# A helical minibinder against trans-aconitate 2-methyltransferase

The target is trans-aconitate 2-methyltransferase from Vibrionales.

Target sequence: MHWLDRWKVYRYHRKQTNRSNGDKAKALGWTSEESQLCRFEVIARAADFEKKRVLDLGCGYGELFELLDSIYRIQSYTGVDQHAGFLKKARQNYTEDRCQFLSGDMSKMSLEVHDIVIASGSLNYISRDPDYLTNMITRMFELANQTVIFNLLNSSQYPSRNTLMSYHPQGVYRFCKTLCDDVSLIEGYAEGDFTIVMNKVCP

The starting binder has 76 residues: SEEREALKEEYREYREENEEEIKEFTEAYDALRAAKLGGDEEEIESAMEDYQEADQETLPIFRRLVQLKKQIRKLR

Predicted complex (target, then binder):
């Protein structure tokens, strides 16, 4: 039994996301903006981004760049998305030379290796390929020198539906352990969401 | 605008005031990663405690930096 198994689960303190909400707020759930911020906050604290090359798969409007750049001096940021309209807005908002946005299918397009590879809110789409998630995790791991960070919907709180897939956290964790000795599972920061962090110990 | 420039100055000052704490966080993360490569259980436990402490200490700093950047962006 390895030290990774003793440390593998981190519970985010829910006080940080609670705003004196009663049963009413739980019944309404979180807004999409609040959910995105919670996920970005977990990501920003899950790795050393200082002077790192960052790849963001499914970047949307590129808002993760702004959050990371407010904290760290990142070396570069590459955002990938299929939606040209999102990328047009992202390029208008973030004009730094070290920040670029690529249009394409993140599962298939040719991408360079980066230090840290992230997929936030971008892996829950329904796919006809039953291996889509495991293929994407493997691909992200191959594209990263240092760290992979991604989040998913928890199936015990959000059963899979016609529009989105959800997953069992321990099942995803165990798959990631087949690729990587250093895997962390982070829960509790938002209802029905979990984050996996994979640190490469040997590039 | 004068408000936007004041917020930019506040951001720069706050970032500078907390530069050592942010550096301690990244160093603690890197030390934990290095300890895991070495495989010594006592070193890993010690590095994990240091990382968790730095994480708790820097959470309000990270939140303030992000808040300031959002306010500056909204005024552009």
């Amino acid at each position: 039994m390895h030290w990774l198994d003793r440390w593998k689960v981190y519970r985010y303190h829910r006080k940080q996301t609670n705003r004196s909400n009663g049963d009413k707020a739980k019944a309404l759930g979180w807004t999409s903006e609040e959910s995105q911020l919670c996920r970005f906050e977990v990501i920003a604290r899950a790795a050393d981004f200082e002077k790192k090359r960052v790849l963001d798969l499914g970047c949307g409007y590129g808002e993760l760049f702004e959050l990371l750049d407010s904290i760290y001096r990142i070396q570069s940021y590459t955002g990938v998305d299929q939606h040209a309209g999102f990328l047009k807005k992202a390029r208008q908002n973030y004009t730094e030379d070290r920040c670029q946005f690529l249009s394409g299918d993140m599962s298939k397009m040719s991408l360079e290796v980066h230090d840290i590879v992230i997929a936030s809110g971008s892996l829950n789409y329904i796919s006809r390929d039953p291996d889509y998630l495991t293929n994407m995790i493997t691909r992200m791991f191959e594209l990263a020198n240092q760290t992979v960070i991604f989040n998913l919907l928890n199936s015990s709180q959000y059963p899979s539906r016609n529009t989105l897939m959800s997953y069992h956290p321990q099942g995803v964790y165990r798959f990631c352990k087949t690729l990587c000795d250093d895997v962390s599972l982070i829960e509790g920061y938002a209802e029905g969401d979990f984050t996996i962090v994979m640190n490469k110990v040997c590039p | 605008s004068e408000e936007r420039e004041a917020l930019k100055e506040e951001y720069r000052e706050y970032r500078e005031e907390n530069e050592e704490e942010i550096k301690e966080f990244t160093e603690a993360y890197d030390a934990l990663r290095a300890a895991k490569l070495g495989g010594d259980e006592e070193e890993i436990e010690s590095a994990m405690e240091d990382y968790q402490e730095a994480d708790q200490e820097t959470l309000p700093i990270f939140r303030r930096l992000v808040q300031l950047k959002k306010q500056i962006r909204k005024l552009r």

The site centres on two stretches of the target, E41 to D48 and E66 to R73, where charged side chains surround the nonpolar L67 and I71. Target W3, W7, D182 and N199 extend this surface, which the binder meets with two helices. All structures and binding effects described here are computed predictions, not measurements.

## Contacts along the two helices

In the model, Y11→H with D30→Q renders the binder less sticky toward the target than the starting design. On the first helix, H11 keeps the tyrosine's hydrogen bond to the backbone of target S70, and Q30 replaces a repulsion from target D48 with a hydrogen bond. These local changes do not explain the loss, although farther away binder R63 lets go of target Q16.

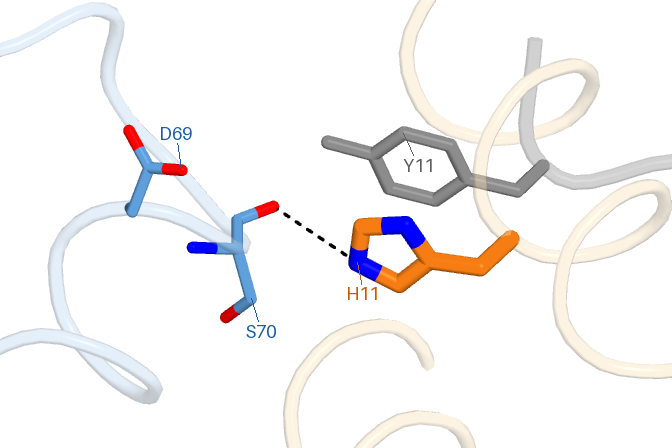
Y11→H beside target D69 and S70, with the old side chain gray, the new one orange and target residues blue. Only one of the repeated predictions is pictured each time, with dashes for its possible hydrogen bonds; the text goes by what most predictions agree on, which may be fewer bonds.

After K36→Q and M48→Q, the binder is predicted to show a large loss in affinity relative to the running best. K36 forms a salt bridge with target D182, and M48 lies against target W7. The mutant cannot be placed reliably. Glutamine offers neither the charge nor the greasy surface, so either substitution could be responsible.

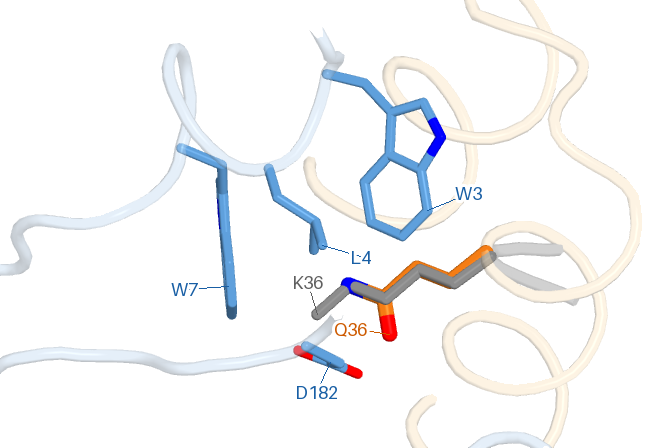
K36→Q laid onto the earlier pose, near target W3, L4, W7 and D182.

In the modelled complex, the mutant with R33→E and F62→R binds far less favorably than the running best. R33 touches target N199 and bonds to the K200 backbone, while F62, on the second helix, rests on target R45 and I71. No dependable pose emerges. Arginine at 62 would bring like charge beside target R45, but its effect cannot be separated from the charge reversal at 33.

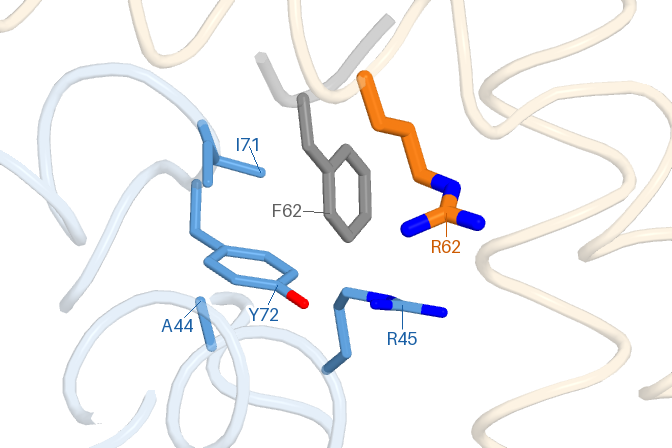
F62→R laid onto the earlier pose, among target A44, R45, I71 and Y72.

With Y11→T and R15→E in place, the binder is expected to bind much worse. Y11 and R15 hydrogen-bond to the backbone of target S70 and I71, respectively. The mutant's position is uncertain, but threonine may be too short to reach, and glutamate cannot donate a hydrogen bond as arginine does.

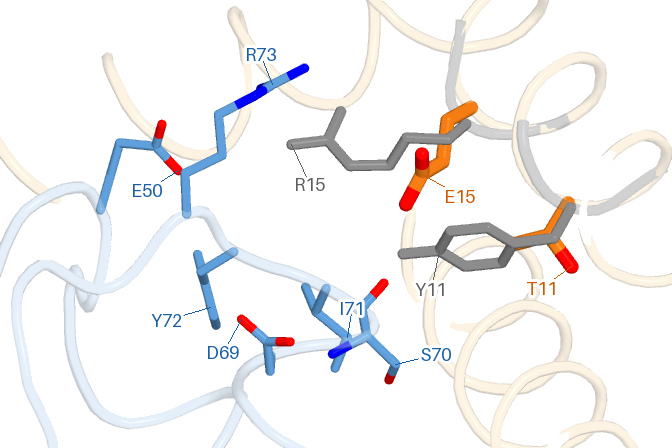
Y11→T and R15→E laid onto the earlier pose, facing target E50 and D69 to R73.

In the mutant with F62→L and R73→N, the predicted bond with the target is far weaker than in the running best. Leucine offers less surface than phenylalanine to target R45 and I71, and asparagine cannot keep binder R73's salt bridge to target E66. With no settled pose, both remain possible causes.

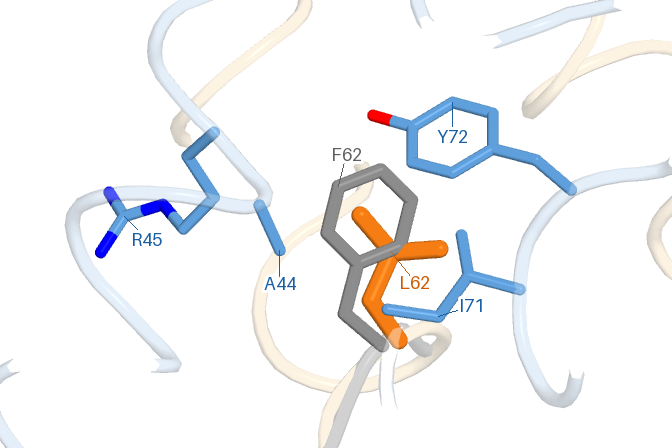
F62→L laid onto the earlier pose, among target A44, R45, I71 and Y72.

Y51→A renders the modelled binder less sticky toward the target. Tyrosine reaches from the second helix to hydrogen-bond with the backbone of target R45, whereas alanine makes no lasting contact. The binder shifts, gaining contacts around target I71 but losing the bond from its Y11 to target S70. The tyrosine may help set the binder's alignment.

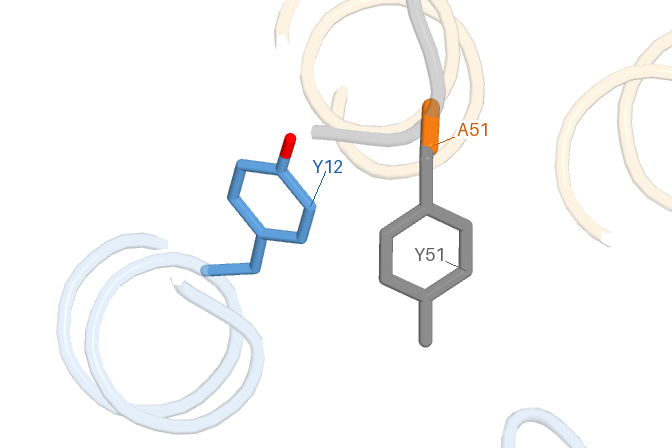
Y51→A near target Y12, with the old binder laid onto the new pose.

## The end facing the target's tryptophans

After M48→R, the binder shows a large computed loss in affinity. Methionine lies against target W7, while arginine finds no steady partner, and binder R63 also leaves target Q16. This single substitution suggests that position 48 favors a nonpolar side chain in this pose.

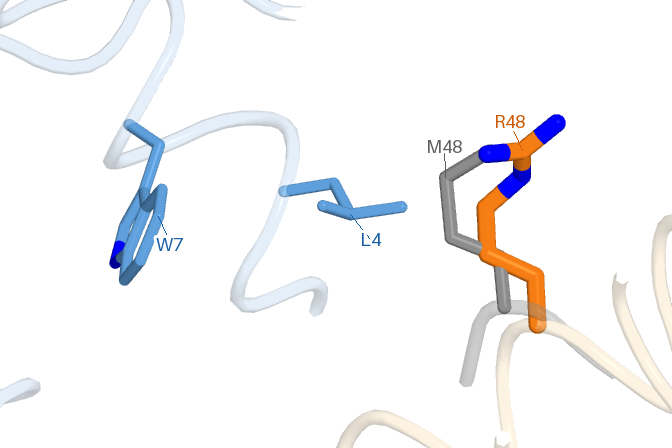
M48→R beside target L4 and W7.

In the predicted complex, the mutant with K36→N and G39→Y binds far less favorably than the running best. Asparagine lacks the charge that pairs K36 with target D182. G39 has no persistent target contact, but it sits in the loop between the helices, where tyrosine might strain the turn. The model finds no reliable placement to distinguish these explanations.

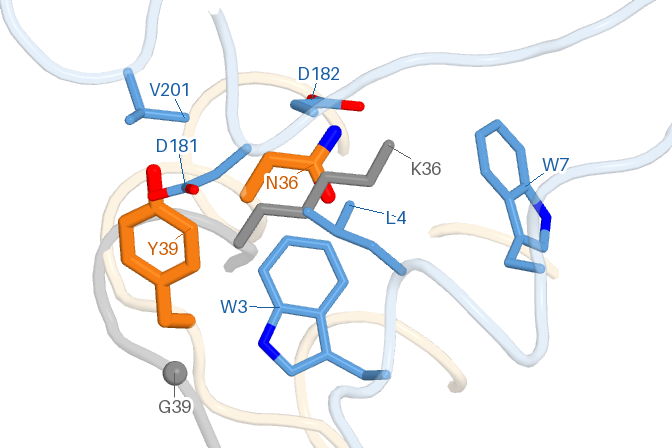
K36→N and G39→Y laid onto the earlier pose, near target W3, W7, D181, D182 and V201.

## Around target I71 and the acidic side chains

With I22→K in place, the binder is predicted to bind much worse. I22, on the first helix, only grazes target I71, and the lysine mutant has no well-defined pose. So slight a contact does not explain so large a loss.

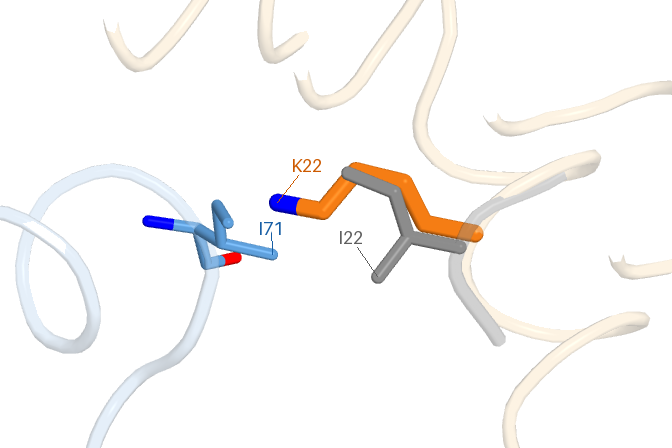
I22→K laid onto the earlier pose, beside target I71.

In the mutant with R63→D and K69→T, the computed bond with the target is far weaker. On the second helix, R63 pairs with target E41 and K69 with target D69. The new pose is unresolved, but both positive charges are gone, and aspartate would probably repel E41.

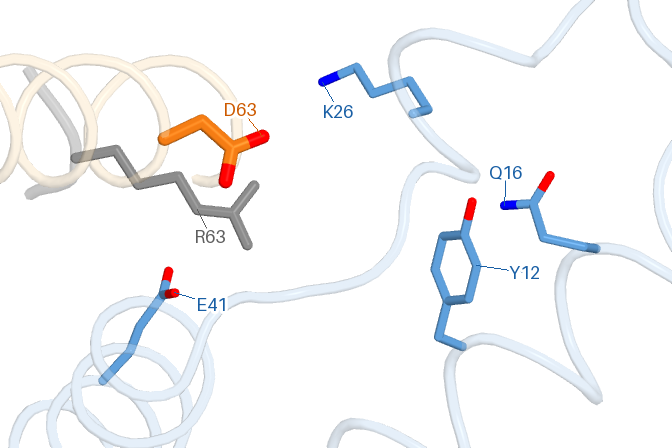
R63→D with target Y12, Q16, K26 and E41.

## The outer edges

R15→G with L37→M renders the binder much less sticky in the prediction. R15 bonds to the backbone of target I71, and L37 touches target V201. The mutant lacks a trustworthy pose. Glycine removes the bonding side chain and may loosen the helix, although methionine could also contribute.

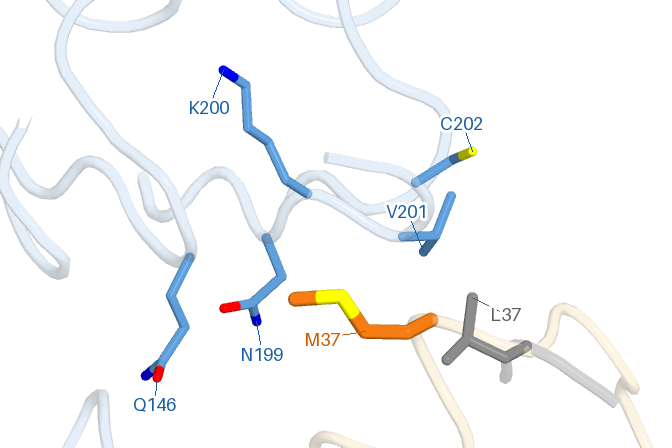
L37→M laid onto the earlier pose, near target Q146 and N199 to C202.

After I44→V, the binder shows approximate parity in predicted affinity with the running best, which remains the starting design. The shorter side chain, early in the second helix, loses contact with target W3, and binder R63 again releases target Q16. Neither contact appears essential.

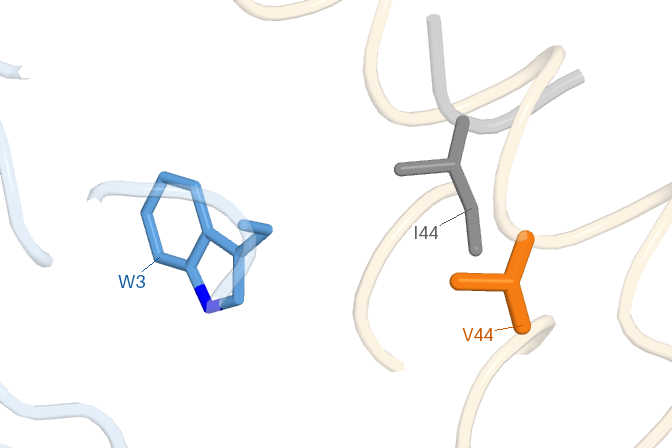
I44→V beside target W3.

## Target R45 to D48, and nearby W7

In the modelled complex, the Y29→R mutant binds far more favorably and becomes the running best. Tyrosine, on the first helix, lies across target A46 to D48 and hydrogen-bonds to N199. Arginine still touches target A46 and A47 but bonds to the backbone of R45 and A47, whose carbonyl oxygens plausibly suit its several donor groups.

The binder also shifts. Its R33 gains a salt bridge to target D182 and a bond to the V201 backbone, and its D30 meets target P203, while its T26 leaves target D48 and Y72. Some of the benefit may come from this new seating.

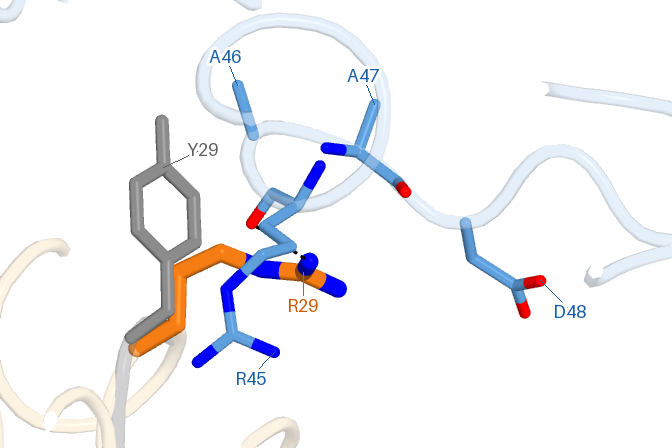
Y29→R against target R45 to D48, with the old binder laid onto the new pose.

With R29→F and E45→F in place, the binder is expected to bind much worse. F29 touches target A47 and D48 but cannot make arginine's hydrogen bonds, and binder position 45 trades target W3 for R6. The pose moves, breaking the bridge from binder R33 to target D182. Losing R29 is a likely cause, though it is not tested alone.

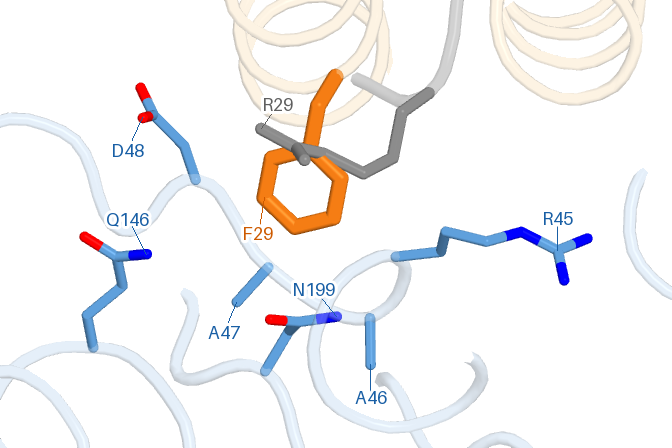
R29→F with target R45 to D48, Q146 and N199.

In the M48→F mutant, the predicted bond with the target is about as strong as in the running best. Phenylalanine rests on target W7 just as methionine does, consistent with a preference for nonpolar surface rather than one exact shape. Methionine is retained.

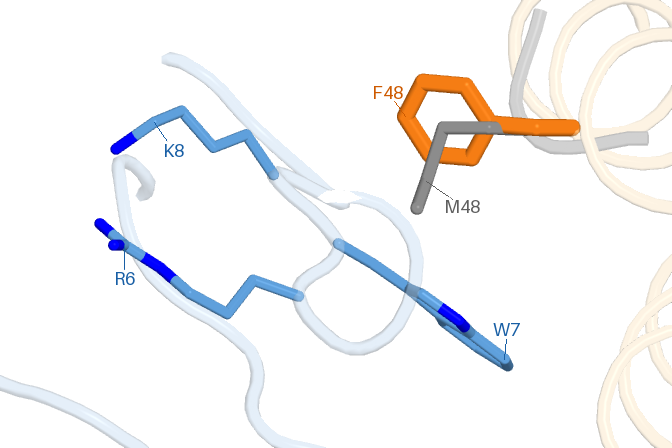
M48→F beside target R6, W7 and K8.

## Both helices around target E66 to Y72

In the model, I22→K with T58→V renders the binder stickier toward the target, and both substitutions are carried forward. Where I22 has no steady contact, K22 forms a salt bridge with target E50, bonds to the I71 backbone and lies against Y72. On the second helix, V58 gives up threonine's hydrogen bond to target R45 and only brushes it. The pose shifts, restoring the bridge from binder K69 to target D69.

The same lysine fares badly in the starting design, so its value seems to depend on context. Binder R29, V58 or both may let it reach these partners, and neither new substitution can take sole credit.

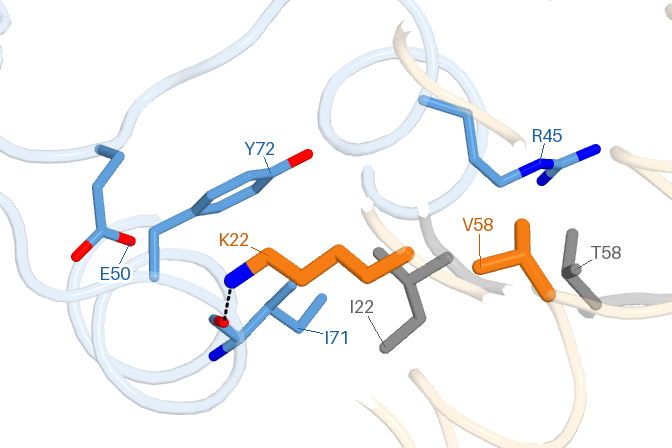
I22→K and T58→V with target R45, E50, I71 and Y72.

After V66→Y and R73→I, predicted affinity is roughly level with the running best, and the pair is not kept. V66 touches target L67, S70 and I71, whereas tyrosine touches target L37, E66 and L67. Binder I73 stays against target E66 without the salt bridge. The two changes may each be neutral or may offset one another.

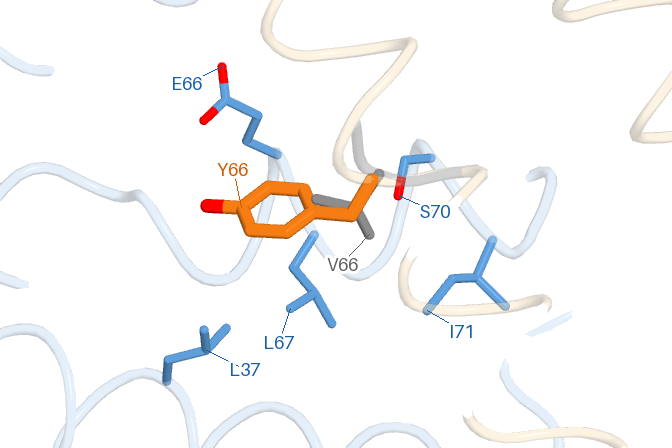
V66→Y among target L37, E66, L67, S70 and I71.

## The whole interface

The best design carries I22→K, Y29→R and T58→V. It has a confidently modelled interface and is predicted to bind far better than the starting design.

Final sequence: SEEREALKEEYREYREENEEEKKEFTEARDALRAAKLGGDEEEIESAMEDYQEADQEVLPIFRRLVQLKKQIRKLR

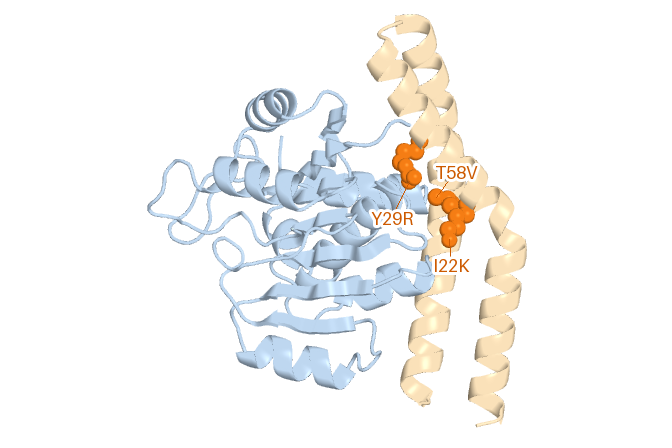
The final complex, with the target pale blue, the binder pale orange and the side chains that differ from the start as orange spheres.

On the binder's first helix, the predictions favor long hydrogen-bond donors that reach the target's backbone. R29 has the clearest support, accompanied by Y11, R15 and R33. They also favor positive side chains opposite the target's acids: R33 for D182, R63 for E41, K69 for D69 and, when R29 and V58 are present, K22 for E50. Evidence for most of these comes from paired substitutions.

On the second helix, the favored design lays nonpolar L59, F62 and V66 over target R45, L67 and I71. Earlier poses favor tyrosine over alanine at binder position 51 and methionine or phenylalanine at 48, although neither position is among the final contacts. The predictions argue against arginine at 48, acidic replacements for the interface arginines, and lysine at 22 on its own.